Nanobody variants against a methyltransferase type 11 domain-containing protein

The target is a methyltransferase type 11 domain-containing protein from a Deltaproteobacteria bacterium.

Target sequence: MNFGLLHLSSPKTALAEAYRIIRPGGWYGFTIWAPPDKSPGNRIVEEAVKKHANFNVQLPQGPDYFAFGNPEECRTALGKVGFNNKSLVFRSVTVEWKIPTVSFLFESERDAGVRTAAILAAQKPEVNIAIKNQIQRSVYAYAKDDGFVIPFTAHIVAAQAL

Starting nanobody, numbered sequentially along the chain: QVQLVESGGGLVQAGGSLRLSCAVSGRISSNYIVGWFRQAPGKEREFVAGISWSGNFTYVADSAKGRFTISRDNAKNSVYLQMDSLKPEDTALYYCAAGDAGGLLGFPVEPFVDYWGQGTQVTVSS

Structure prediction before any mutation:
Amino acid sequence: MNFGLLHLSSPKTALAEAYRIIRPGGWYGFTIWAPPDKSPGNRIVEEAVKKHANFNVQLPQGPDYFAFGNPEECRTALGKVGFNNKSLVFRSVTVEWKIPTVSFLFESERDAGVRTAAILAAQKPEVNIAIKNQIQRSVYAYAKDDGFVIPFTAHIVAAQAL
Amino acid sequence: QVQLVESGGGLVQAGGSLRLSCAVSGRISSNYIVGWFRQAPGKEREFVAGISWSGNFTYVADSAKGRFTISRDNAKNSVYLQMDSLKPEDTALYYCAAGDAGGLLGFPVEPFVDYWGQGTQVTVSS
């Protein structure tokens, strides 16, 4: 059984590949972020990027991390590939991420975010600094103990292969 | 061989608190999530809270957010669920559970649980 973020440019192909390698009766699952209005960690980043970034630059097409935002969309996509529609598990959970420094959220998006990293790479240095500073100011409000605790909302999706 | 032993259940009045403990014996990797499911009479078992064995991530179901806190004691290989502001709808059999996350955000679904405890009853009277 494998969990992973659905982040490929062809999500249908990725689901079909998963179905082919999973044995009948086996489970496949993945995690995707809830929309920013329901996920503070994602909202912090999206608001900073929207406020400061110049979107008139060429960017690679990224996956829509929010395409599987409800159970019916998930059931349809998984059913078309061959998973058992009646076995669908769809859960929304709060994930509290403990990070060590105020800058860690910006650095994680810069280094490991697919679309956000591409946006940041296309910006002038002063724009990157402005985005970083706004994210850090927002993270400051989440101080707890020796670090910071940033809440995210994740959708966990699983289904059984036929 | 991993074993999970729950303790701390009991009867409490609404508004009260309980602390559940789950003692983990045997070897468990840092990729595992250890946590709690509960099953109320006539309902399906549902996820309550979990913590990565590394301690970097905690997971909390919406029904428990703000009232329940999960924590880990490395020295005692134990996971605790602090339950505050208890309500009659929190009445359930609480199971400690452990599963290999396999990735970033796995576990809070039953098919990925590798080990279950026997459960401890929590009863909240009105």

All structures and binding effects here are computed estimates that only experiments could confirm.

1. Phe57Asp/Leu105Phe/Phe112Arg. In the starting nanobody, the first baseline, CDR2 Phe57 rests on target Trp97. In CDR3, Leu105 contacts target Thr31, Trp33 and Val95, with a backbone hydrogen bond to Thr31, while Phe112 covers target Met1, Phe3, Trp27, Tyr28 and Gly29. With these changes, the binder may well bind far less avidly. No reliable pose emerges. Charges on largely nonpolar surfaces are a plausible cause, but the three effects cannot be separated.

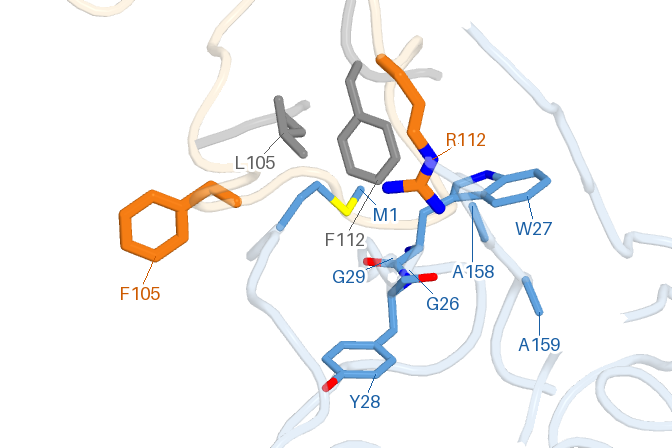
Phe112Arg and Leu105Phe overlaid on the baseline pose near target Met1, Trp27 and Tyr28, with old side chains gray, new ones orange and target residues blue. Dashes in these pictures mark polar contacts in a single prediction; the text goes by what most predictions agree on, which may be fewer bonds.

2. Thr58Asp/Tyr59Phe/Phe112Asp. In CDR2, Thr58 hydrogen-bonds to target Glu96, including backbone to backbone, and Tyr59 lies against target Val95. Binder Phe112 occupies the aromatic patch around target Trp27. If tested, this variant should come out far behind the baseline. Its placement is uncertain. Asp58 might repel Glu96, and Asp112 might be costly to bury, though neither is tested alone.

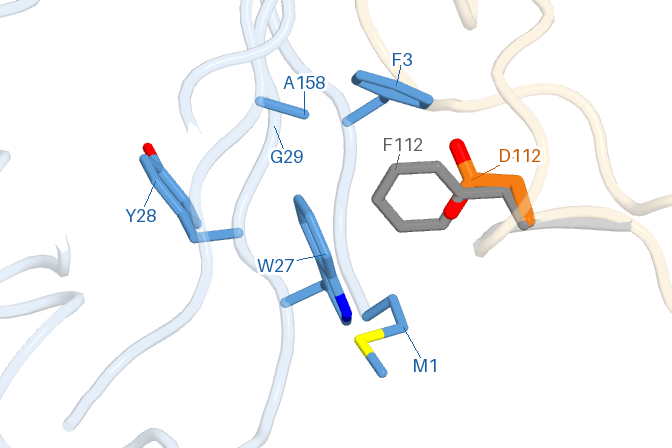
Phe112Asp overlaid on the baseline pose near target Phe3, Trp27 and Tyr28.

3. Phe112Tyr. This adds only a hydroxyl to the CDR3 ring that sits among target Met1, Phe3 and Trp27. Against the baseline, the variant is predicted to bind far more weakly. The modelled complex becomes unreliable, suggesting that the patch has no room or hydrogen-bond partner for a polar tip.

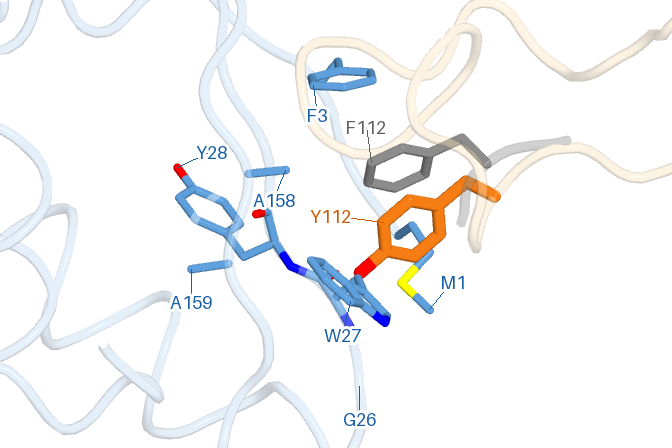
Phe112Tyr overlaid on the baseline pose near target Met1, Phe3 and Trp27.

4. Asn56Asp/Phe57Pro/Gly106Leu. CDR2 Asn56 pairs its backbone with that of target Lys98, binder Phe57 leans on target Trp97, and CDR3 Gly106 just grazes target Phe3. With these changes, predicted binding is much less avid. No trustworthy pose is found. Proline could distort the paired backbone and leucine could crowd CDR3, but any of the three may be responsible.

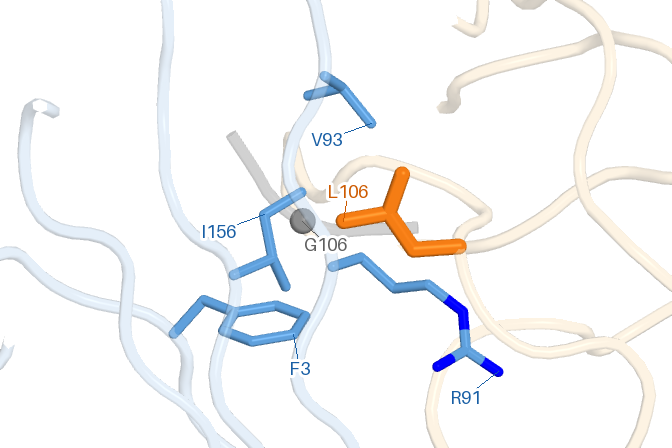
Gly106Leu overlaid on the baseline pose near target Phe3, Val93 and Ile156.

5. Thr58Asn. The CDR2 threonine hydrogen-bonds to Glu96 on a target strand. If tested, this variant should come out ahead of the baseline. Asn58 keeps the hydrogen bonds and also packs against Glu96, while the backbone of binder Gly55 gains a bond to target Lys98. The neutral amide probably fits this polar stretch more closely. The change is carried forward.

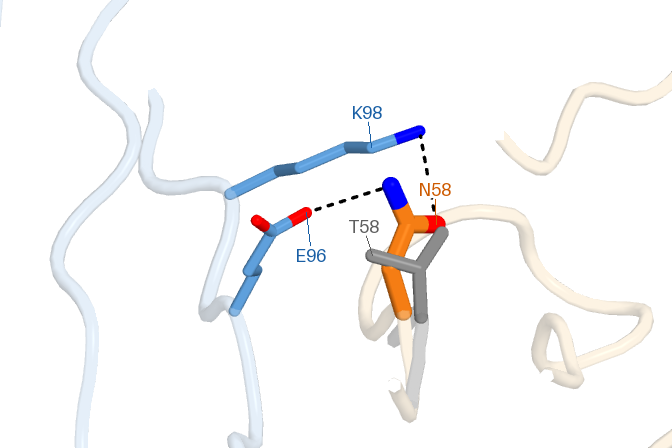
Thr58Asn with target Glu96 and Lys98.

6. Leu104Asp/Pro111Leu/Phe112Leu. In CDR3, Leu104 nestles against target Asn2, Phe3, Gly29 and Phe30. Binder Pro111 touches target Trp27, and Phe112 now lies along Trp27, Tyr28 and Gly29. Compared with the baseline, the variant is expected to bind far more weakly. It has no well-defined pose. A buried charge at 104 and the loss of both rings near Trp27 are all possible causes.

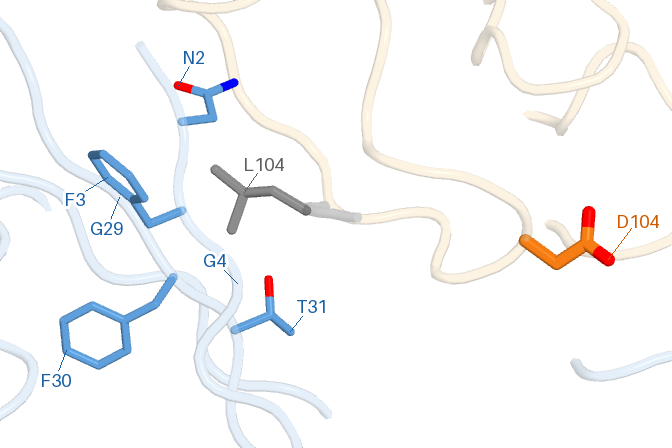
Leu104Asp overlaid on the baseline pose near target Asn2, Phe3 and Phe30.

7. Leu104Val. This shortens the CDR3 side chain that reaches target Phe3 and Phe30. With valine here, the binder may well bind much less avidly. The prediction settles on no dependable arrangement. Valine is still hydrophobic, so the problem may be its shorter reach or its branching next to the backbone.

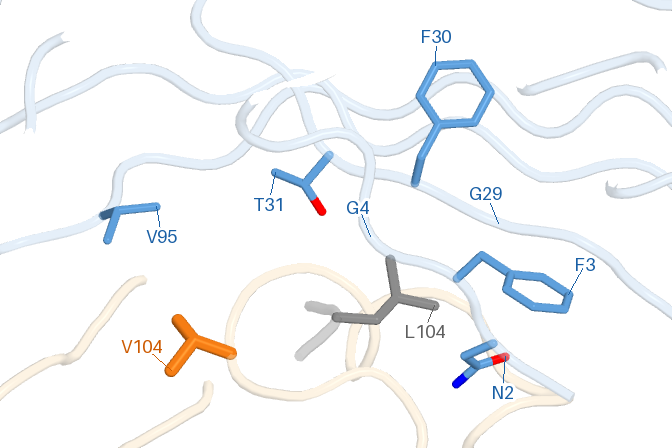
Leu104Val overlaid on the baseline pose near target Phe3, Phe30 and Thr31.

8. Phe57Ala/Leu104Tyr/Pro108Val. CDR2 Phe57 contacts target Trp97, CDR3 Leu104 sits by target Phe3 and Phe30, and CDR3 Pro108 rests on target Ile156. In a test, this variant would be expected to beat the baseline. Ala57 only brushes target Val95, Glu96 and Lys98. Tyr104 makes a backbone hydrogen bond to target Thr31, and Val108 spans target Val93 and Ile156. Binder Tyr59 also reaches Val93, while Asn58 loses a hydrogen bond to Glu96 and Phe112 leaves target Tyr28 and Gly29. Fuller coverage of Val93 may help, but no single change can be credited. All three enter the baseline.

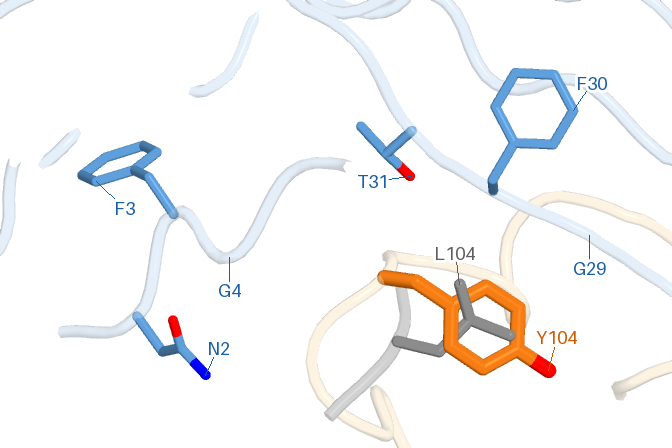
Leu104Tyr with target Phe3, Gly4, Phe30 and Thr31.

9. Asn56Asp. This CDR2 residue bonds to target Lys98 through the two backbones. Set against the baseline, the variant is computed to bind far more weakly. Its pose is unresolved. The contacts do not explain this, since aspartate could make the same backbone bond and a nearby lysine might seem to welcome it.

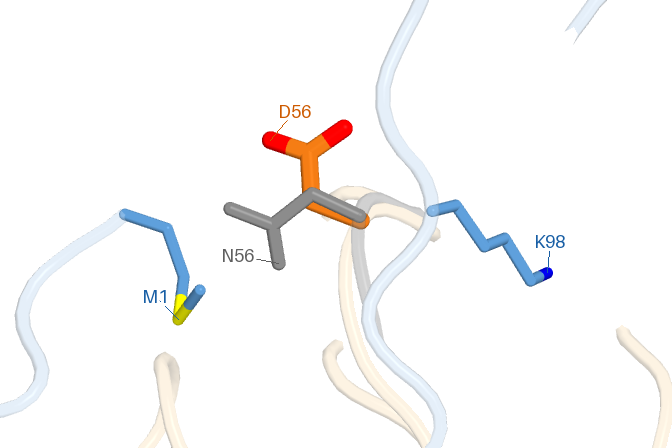
Asn56Asp overlaid on the baseline pose near target Met1 and Lys98.

10. Gly103Tyr. This CDR3 glycine has no lasting contact with the target. With tyrosine in its place, the binder may well bind far less avidly. No convincing complex forms in the model. The large ring might crowd the target's N-terminus or reshape the loop, though no lost contact accounts for the result.

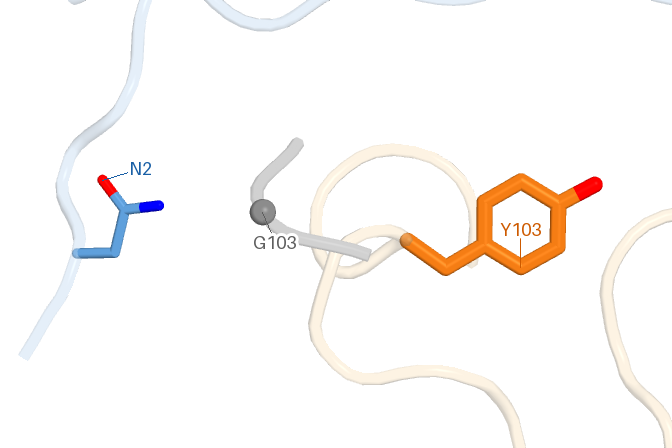
Gly103Tyr overlaid on the baseline pose near target Asn2.

11. Tyr59Arg/Tyr104Glu/Pro111Val. CDR2 Tyr59 covers target Val93 and Val95. In CDR3, the Tyr104 backbone bonds to target Thr31, and Pro111 meets target Trp27. If tested, this variant should fall well behind the baseline. It cannot be placed with confidence. Two charges near hydrophobic surface and the loss of a rigid proline could each contribute.

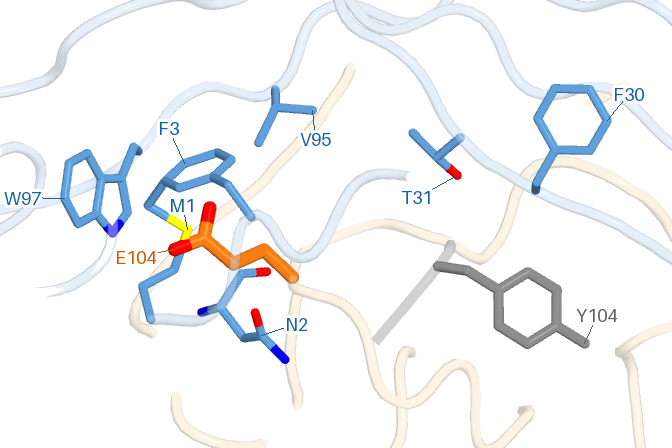
Tyr104Glu overlaid on the baseline pose near target Phe3, Phe30 and Thr31.

12. Val109Asp. The CDR3 valine fits against target Val89 and Ala158. Relative to the baseline, the variant is predicted to bind much more weakly. Its position on the target is uncertain. A carboxylate probably gives up water here with little in return from these nonpolar residues, even with target Arg91 nearby.

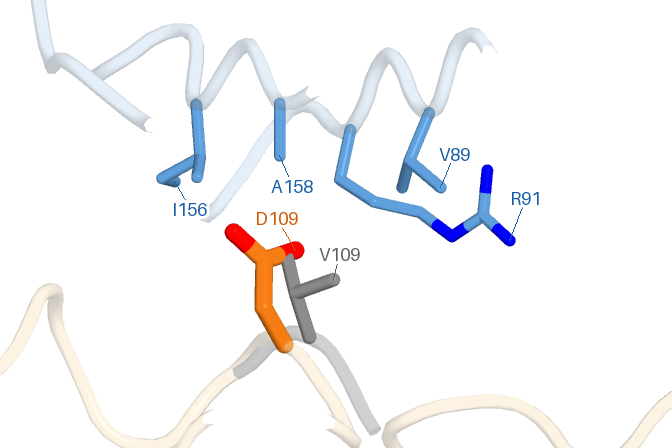
Val109Asp overlaid on the baseline pose near target Val89, Arg91 and Ala158.

13. Asn58Thr/Tyr59Arg/Val109Ile. CDR2 Asn58 lies against target Glu96, pairs with its backbone and hydrogen-bonds to target Lys98. Binder Tyr59 contacts target Val93 and Val95, and Val109 contacts target Val89 and Ala158. With these changes, the binder is expected to bind far less avidly. No credible pose results. Threonine at 58 supported a pose in the starting design, so suspicion falls more on arginine over the valines or the extra bulk at 109.

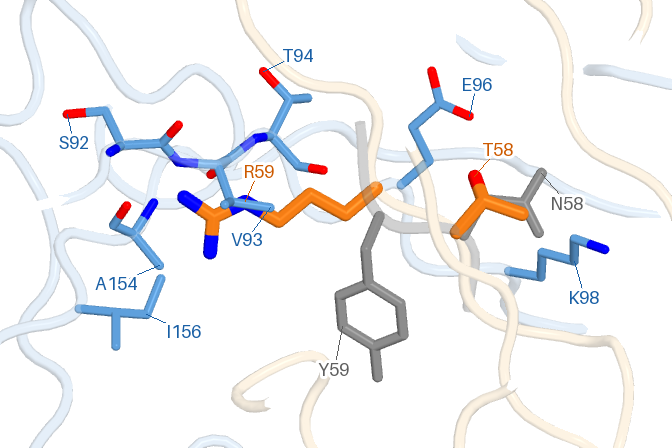
Asn58Thr and Tyr59Arg overlaid on the baseline pose near target Val93, Glu96 and Lys98.

14. Gly103Asn. The CDR3 glycine still makes no steady contact with the target. If tested, this variant should finish ahead of the baseline. Asn103 settles against target Phe3, while binder Tyr59 loses touch with target Val93. A modest side chain seems able to reach Phe3 without the crowding that tyrosine may cause. The change joins the baseline.

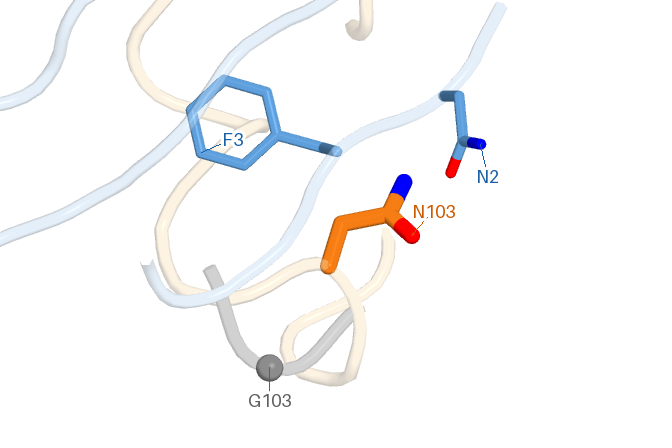
Gly103Asn with target Asn2 and Phe3.

15. Pro111Ser. The CDR3 proline rests against the ring of target Trp27. Next to the baseline, the variant is predicted to bind far more weakly. The model yields no reliable pose. Serine probably sacrifices both the ring-to-ring contact and the backbone restraint that positions binder Phe112.

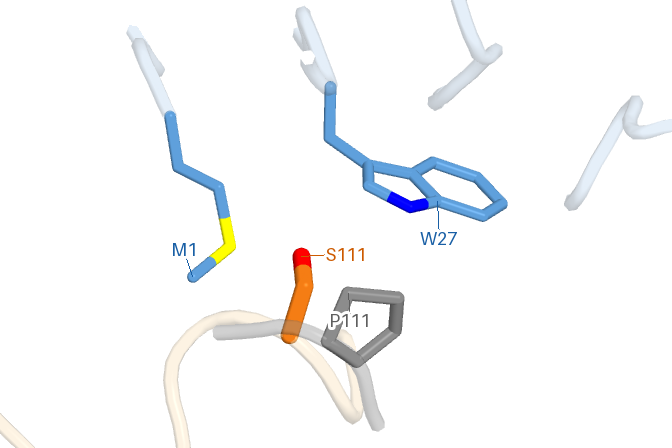
Pro111Ser overlaid on the baseline pose near target Met1 and Trp27.

The best design overall is variant 14, which carries Phe57Ala/Thr58Asn/Gly103Asn/Leu104Tyr/Pro108Val. It is predicted to bind far better than the starting nanobody, with a confidently modelled interface.

Final sequence: QVQLVESGGGLVQAGGSLRLSCAVSGRISSNYIVGWFRQAPGKEREFVAGISWSGNANYVADSAKGRFTISRDNAKNSVYLQMDSLKPEDTALYYCAAGDAGNYLGFVVEPFVDYWGQGTQVTVSS

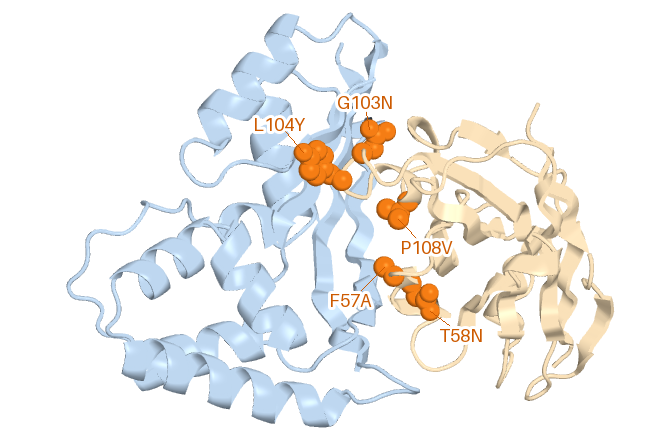
The final complex, with the target pale blue, the binder pale orange and side chains that differ from the start as orange spheres.

The predictions favor a binder that pairs with a target strand and covers the neighboring hydrophobic surface. Binder Asn56, Asn58 and Val60 make backbone bonds to target Lys98, Glu96 and Thr94, with neutral amides preferred at 56 and 58. Binder Phe47 and Tyr59 cover target Val93 and Val95, whereas position 57 can do without a ring. Framework Glu44 forms a salt bridge with target Arg91 and Lys65 bonds to target Thr94, though neither is varied.

In CDR3, the predictions favor a modest side chain such as asparagine at 103, against target Phe3. Position 104 suits a long, uncharged one, with the final tyrosine touching target Phe3, Gly4 and Leu5 and bonding through its backbone to Thr31. Aliphatic Leu105, Val108 and Val109 together cover target Ile156, Val93 and Val89. Pro111 and Phe112 are best kept against target Trp27, with Phe112 also reaching the target's N-terminus.

The single changes to avoid, by these predictions, are aspartate at 56 or 109, tyrosine at 103 or 112, valine at 104 and serine at 111. Every variant that introduces a charge fares much worse in the models, although most of them carry other changes too.